# Reading an antibody interface with a tail protein

The target was a tail protein from metagenomes.

Target sequence: MADELRIGVTMSFEKGGAKARRAEHIEVDVTGDAFNHDVQSVGTTEEQLAQGADLGTPGYCFLKNMDSTNYVEVGSTTGVYDIKLLAGEVALYRHNSATIYAKANTAACLVEYFLIEA

Starting antibody Fv, numbered sequentially along each chain: VH: EVQLVQSGAEVKKPGESLKISCKGSGYDFTHFSIGWVRQMPGKGLEWMGDIFLANSFITYSEKFKVQVTISADKSISTAYLQWSSLKASDTAMYYCARRGYYKEYGFGIGLDYWGQGTLVTVSS VL: DIVMTQTPLSLSVTPGQPASISCRSSQSLLLGNGNTNLHWYLQKPGQSPQLLIYKVSNRFSGVPDRFSGSGSGTDFTLKISRVEAEDVGVYYCSQYMFLQSTFGQGTKVEIK

In silico complex, binder last:
Amino acid sequence: MADELRIGVTMSFEKGGAKARRAEHIEVDVTGDAFNHDVQSVGTTEEQLAQGADLGTPGYCFLKNMDSTNYVEVGSTTGVYDIKLLAGEVALYRHNSATIYAKANTAACLVEYFLIEA
Amino acid sequence: EVQLVQSGAEVKKPGESLKISCKGSGYDFTHFSIGWVRQMPGKGLEWMGDIFLANSFITYSEKFKVQVTISADKSISTAYLQWSSLKASDTAMYYCARRGYYKEYGFGIGLDYWGQGTLVTVSS
Amino acid sequence: DIVMTQTPLSLSVTPGQPASISCRSSQSLLLGNGNTNLHWYLQKPGQSPQLLIYKVSNRFSGVPDRFSGSGSGTDFTLKISRVEAEDVGVYYCSQYMFLQSTFGQGTKVEIK
Repeated sequence: MADELRIGVTMSFEKGGAKARRAEHIEVDVTGDAFNHDVQSVGTTEEQLAQGADLGTPGYCFLKNMDSTNYVEVGSTTGVYDIKLLAGEVALYRHNSATIYAKANTAACLVEYFLIEA
Repeated sequence: EVQLVQSGAEVKKPGESLKISCKGSGYDFTHFSIGWVRQMPGKGLEWMGDIFLANSFITYSEKFKVQVTISADKSISTAYLQWSSLKASDTAMYYCARRGYYKEYGFGIGLDYWGQGTLVTVSS
Repeated sequence: DIVMTQTPLSLSVTPGQPASISCRSSQSLLLGNGNTNLHWYLQKPGQSPQLLIYKVSNRFSGVPDRFSGSGSGTDFTLKISRVEAEDVGVYYCSQYMFLQSTFGQGTKVEIK
């Protein structure tokens, strides 16, 4: 019932003798009951990430750019991209719109995405 | 030219292990997955699972996820299908096929090029 | 799991006559971006399956224009306008949504 979504993140950085580490584990109550987990080839022309008919508004999402070279930009409004995923990078965040838009830079990238209904 | 070449036919006894292979050539593996499909004698096609060769991300059919292991060796562009203990009911033809993606590669999430099949016969 | 149901399971057709195969899914295959990942395959006798139609209505490379696909939502159709001897085999519809795929039972097409 409660805590349907569990998220664990760790970010560790070390450069030039300086070190920083942050770890968080959160549990999130999810009002919606739908989710989608898929892979889409995102081309160089802006496109929506596909959602199933029963997923209303995306809440938390996990995105991974599976490409080894090219990057993908991701946003909530056409033409506006606040997230950039270089080759192999991931994002985990709550999406702030009914649709997710994405665009690759020079060639299509396979993007894995996991959408939890808000 | 896109090619998927599978390992040869196998004759096995119940309880034996087996690993069959599917080697791809002629395309960029980072933009595709390899799917495995079973066809039992005289029966239709059954999807078993997919593997993305770029990062070894694997999806299984619920039916098959505890029965087989899908894996890959990216350095030789090869996907594998493996049983730890074969049963007579595993007797079938096993196909690998490439799953085509978006625009540049003749898109669709369809199995666009297929291997020749590997016949596996399991009998006492 | 999305169940794909084909009808008929067997067809016997006089050469030059049309053929029609139905495929129904247990739930809608329409995605929010307008895509529908419904595909058709042909397995000729003794051969590996081959892709005919992808995303409902798009012919794969090298597929003759006598093959056409149509449909939406849960109901899909493959048509062959004039069946030829080389069209003999088993036809499968298939879906791929949410990293899961299922095939229909297959429709065997034979020449009378």

All structures and outcomes described here were predicted by computer, and none was measured in an experiment.

## CDR-H2 and the CDR3 loops

The first trial made the swap VH F57N in CDR-H2, where the phenylalanine had rested against target V39 and E112. Predicted binding was sharply reduced relative to the starting design, and the variant could not be placed reliably on the target. A small, polar asparagine probably could not replace the ring's broad contact with these strand residues.

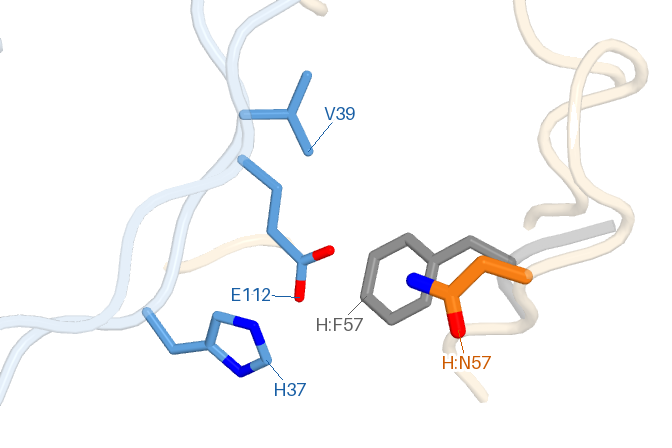
VH F57N laid onto the earlier design's pose, with the old side chain in gray, the new one in orange and target H37, V39 and E112 in blue. These views use one predicted model apiece and draw its polar contacts as dashes; the text follows the consensus of the predictions, so the two can differ.

The second trial paired VH K103N with VL F98L. The CDR-H3 lysine had formed a salt bridge with target E47, while the CDR-L3 phenylalanine had touched target N36 and G52 and hydrogen-bonded through its backbone to D38. The pair ranked far lower than the starting design. No dependable pose emerged, and the cause could have been the lost charge, the lost ring or both.

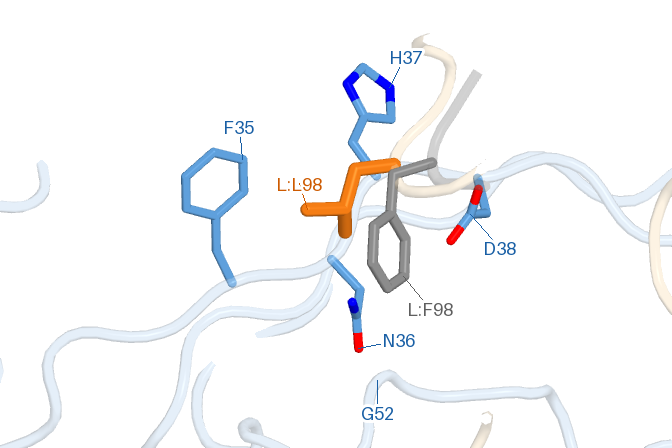
VL F98L beside target F35, N36, H37, D38 and G52.

The third trial, VH F57Y, added a hydroxyl to the ring that lay against target V39 and E112. Computed binding went down steeply, so the starting design was retained. There was no trustworthy pose to inspect, but the hydroxyl may have been too bulky or too costly to bury. Together with the asparagine result, this suggested a preference for a nonpolar ring.

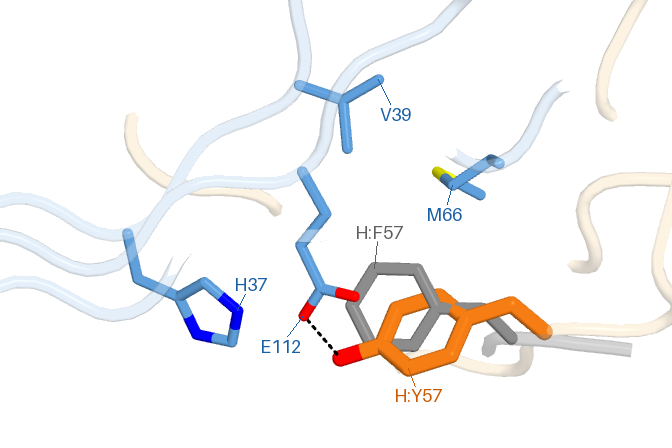
VH F57Y with target H37, V39, M66 and E112.

## Around target D38 and V39

In the fourth trial, VL L31Y replaced a CDR-L1 leucine that had touched target A50. Predicted binding was improved, and the variant became the best design so far. The tyrosine hydrogen-bonded to target D38 and lay against D38, A50, Q51 and G52. It likely helped by spanning strand and loop, with the ring covering the surface and the hydroxyl offering a donor to the aspartate.

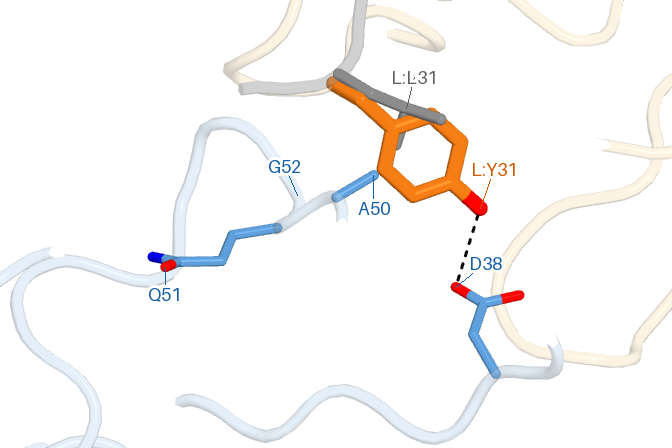
VL L31Y among target D38, A50, Q51 and G52.

The fifth trial introduced VH Y101E in CDR-H3, whose tyrosine had contacted target S41 and L110. Predicted binding was essentially unchanged, and the swap was not kept. The glutamate made no lasting contact with the target, which suggested that the ring's contacts had contributed little overall.

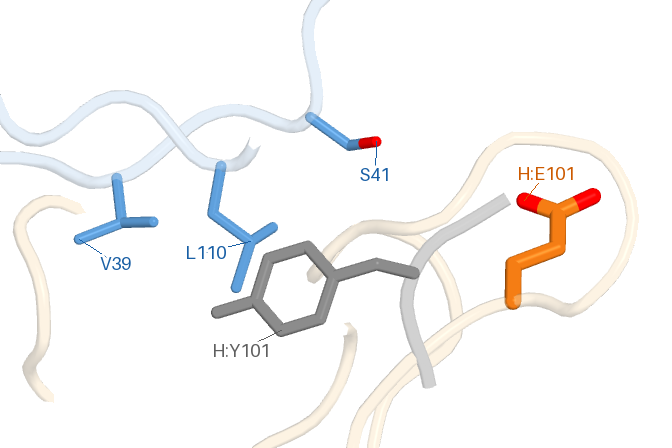
VH Y101E near target V39, S41 and L110.

The sixth trial tested VL L99Y, at a CDR-L3 leucine nestled against target H37, D38 and V39. This variant ranked far lower than the best design so far. Its placement was uncertain, but a long, rigid tyrosine may not have fitted where leucine met the strand.

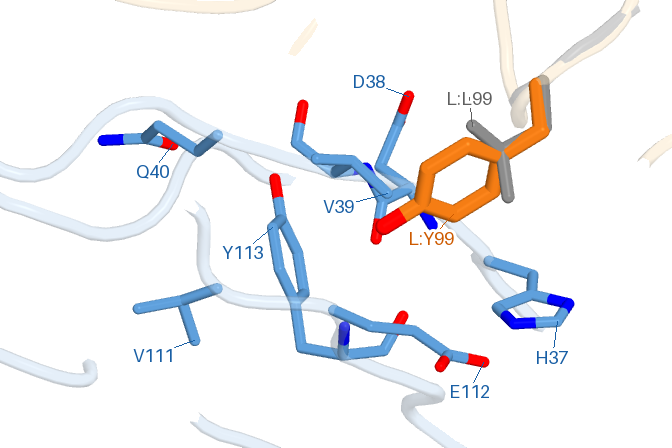
VL L99Y laid onto the earlier design's pose, with target H37 to Q40 and V111 to Y113.

VH F52G, the seventh trial, removed a CDR-H2 side chain that had touched target V39, M66 and L110. Computed binding went down a long way, and no convincing pose was found. Glycine presumably left this hydrophobic patch uncovered and may also have loosened the antibody loop.

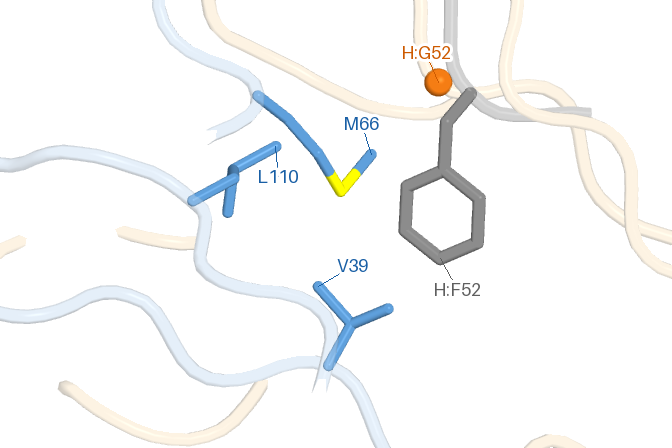
VH F52G facing target V39, M66 and L110.

The eighth trial made VL Y31H, replacing the tyrosine that bonded to target D38 and covered A50 through G52. Predicted binding was greatly reduced, so tyrosine stayed. Without a reliable pose, the reason remained a guess: histidine, shorter than tyrosine and more polar than leucine, may have offered neither the reach of one nor the hydrophobic contact of the other.

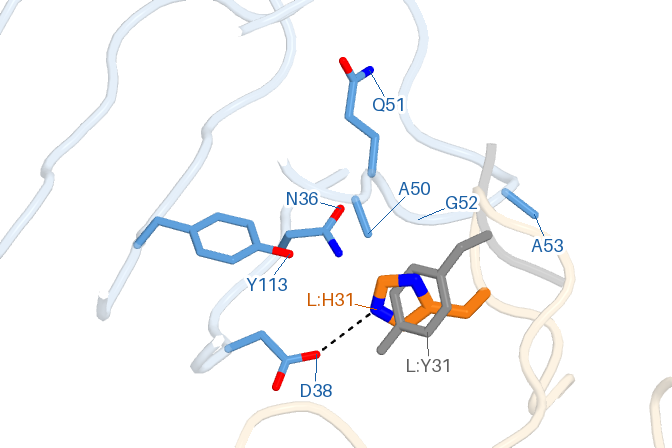
VL Y31H with target N36, D38, A50 to A53 and Y113.

## Around the target loops at M66 and Q51

The ninth trial brought in VH N55Y, at a CDR-H2 asparagine that had leaned on target M66. Computed binding went up, and the swap joined VL L31Y in the best design so far. The tyrosine kept that contact and added a hydrogen bond to the backbone of target M66, a plausible source of the gain. Elsewhere, VH Y101 reached target V39, while VL L30 lost a backbone hydrogen bond with target A53.

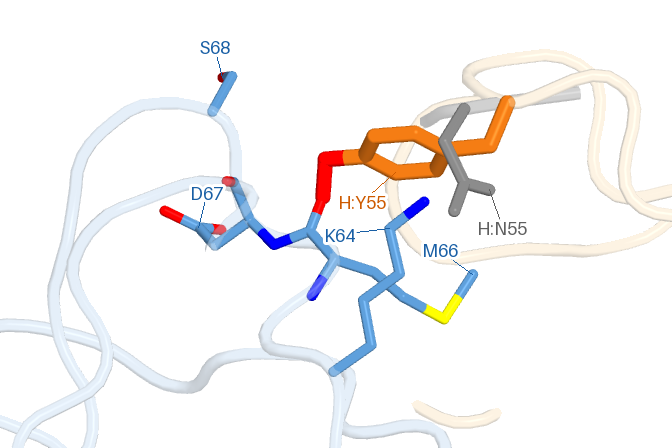
VH N55Y beside target K64, M66, D67 and S68.

In the tenth trial, VL L30P changed a CDR-L1 leucine that only grazed target Q51, G52 and A53. The design ranked much lower and had no well-defined pose. Proline restricts the backbone and lacks an amide hydrogen, so it may have distorted the loop carrying VL Y31 and G32.

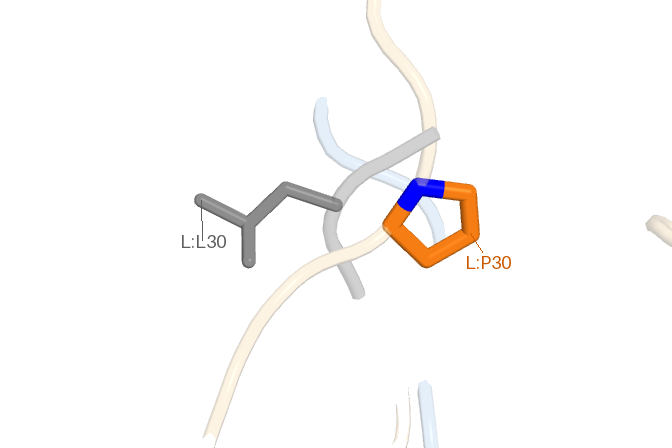
VL L30P laid onto the earlier design's pose, with no target residue near enough to be drawn.

The eleventh trial combined VH F107Y in CDR-H3 with VL Y96H in CDR-L3. The phenylalanine had touched target Q40, whereas VL Y96 had no consistent target partner. Predicted binding was reduced, and the pair was set aside.

Neither new side chain held a steady contact. VH F52 lost target V39 and M66, and VH Y55 lost its hydrogen bond while gaining contact with target L110. New hydrogen bonds joined VH K103 and VL L30 to the target backbone at S41 and A53, respectively. These apparently did not offset the losses, though neither swap could be blamed alone.

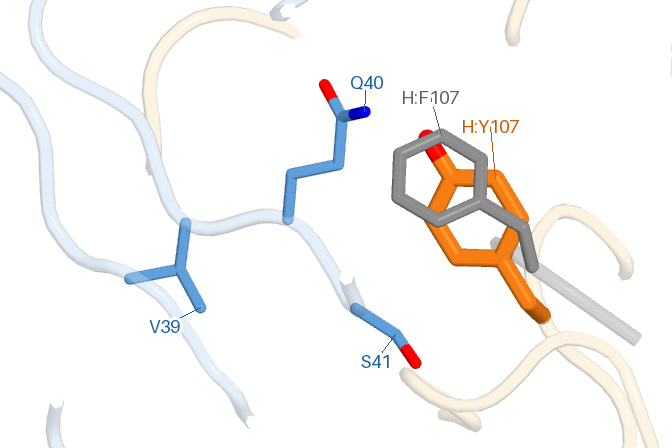
VH F107Y near target V39, Q40 and S41.

The twelfth trial, VH Y55F, took the hydroxyl from the tyrosine that touched target M66 and bonded to its backbone. Computed binding went down. The phenylalanine contacted target M66 and L110 without that bond, and VH F52 again lost target V39 and M66. Meanwhile, VH Y102 gained target L110, and VH K103 bonded to the backbone of target S41. The hydroxyl seemed useful here, perhaps by helping to position CDR-H2.

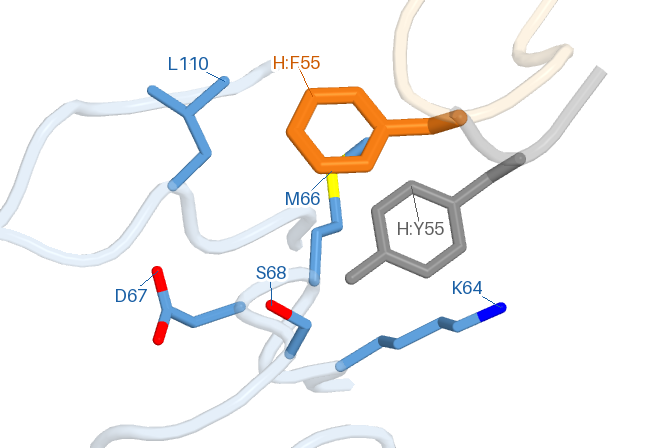
VH Y55F with target K64, M66, D67, S68 and L110.

The thirteenth trial joined VH Y55H to VH F107H, altering the tyrosine bonded to target M66 and the phenylalanine against target Q40. Predicted binding was about unchanged, and the best design so far stood. VH H55 preserved both the contact with target M66 and the bond to its backbone, while VH H107 touched target A50 and hydrogen-bonded to target Y113. Histidine may have substituted for tyrosine as a ring with a donor, although the two swaps could also have offset each other.

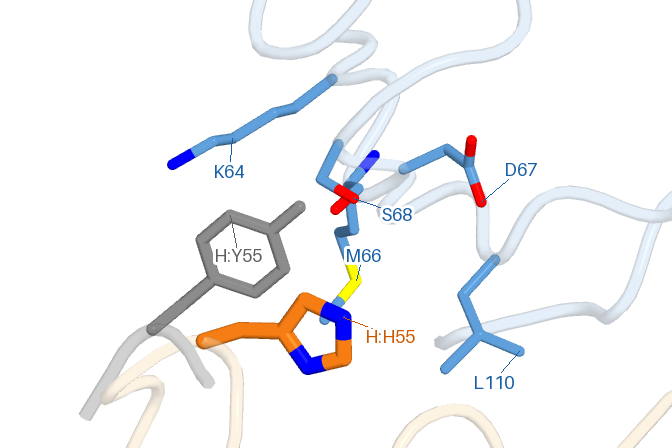
VH Y55H alongside target K64, M66, D67, S68 and L110.

The fourteenth trial combined VL G32S with VL Y96H. The CDR-L1 glycine had shared a backbone-to-backbone hydrogen bond with target Q51, and the tyrosine had no stable target contact. The variant ranked higher, and both swaps were kept.

VL S32 retained the original bond, added another to the backbone of target Q51 and settled against that residue. VL H96 made no persistent contact, and VH Y55 lost its hydrogen bond to target M66, so that bond was evidently not essential. The serine offered the more visible explanation, but neither swap was tested alone.

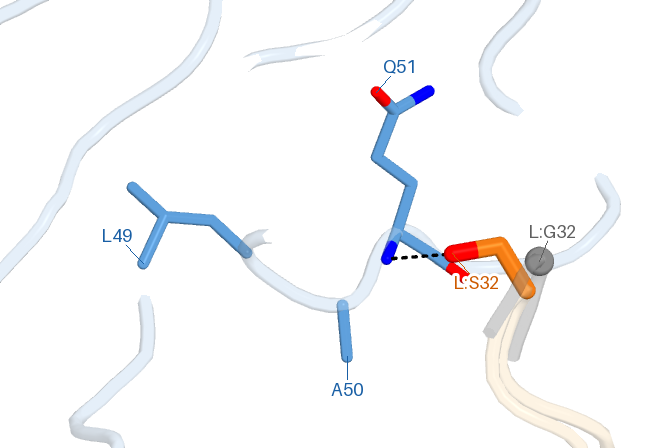
VL G32S next to target L49, A50 and Q51.

## The whole interface

The best design overall carried VH N55Y with VL L31Y, G32S and Y96H. It ranked far higher than the start, and its interface was predicted with moderate confidence.

Final sequence: VH: EVQLVQSGAEVKKPGESLKISCKGSGYDFTHFSIGWVRQMPGKGLEWMGDIFLAYSFITYSEKFKVQVTISADKSISTAYLQWSSLKASDTAMYYCARRGYYKEYGFGIGLDYWGQGTLVTVSS VL: DIVMTQTPLSLSVTPGQPASISCRSSQSLLYSNGNTNLHWYLQKPGQSPQLLIYKVSNRFSGVPDRFSGSGSGTDFTLKISRVEAEDVGVYYCSQHMFLQSTFGQGTKVEIK

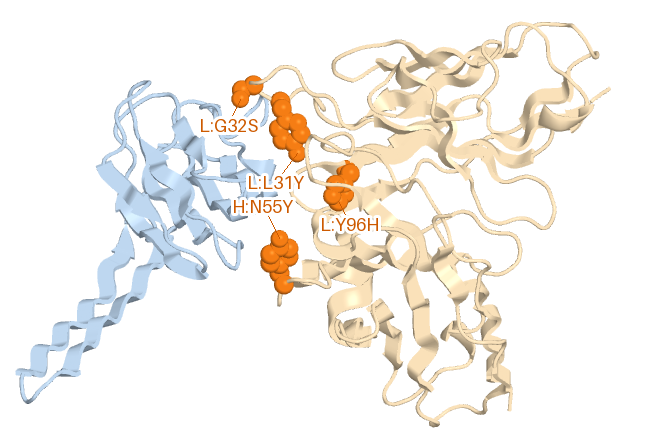
The final complex, with the target in pale blue, the binder in pale orange and the side chains that differ from the start as orange spheres.

In VH, the predictions favored nonpolar rings at F52, against target M66 and L110, and at F57, beside target E112. At VH 55 they favored a ring able to donate a hydrogen bond, meaning tyrosine or possibly histidine. VH K103 kept its salt bridge to target E47, though its value was never isolated, while VH 101 tolerated glutamate.

In VL, they favored tyrosine at 31 to reach target D38 and the nearby loop, and probably a small hydrogen-bonding serine at 32 beside target Q51. VL F98 and L99 supplied hydrophobic side chains along the target strand from N36 to V39, although F98 was only changed as part of a pair.

The predictions argued against glycine at VH 52, phenylalanine at VH 55 and added polarity at VH 57, and likewise against proline at VL 30, histidine at VL 31 and a bulky tyrosine at VL 99.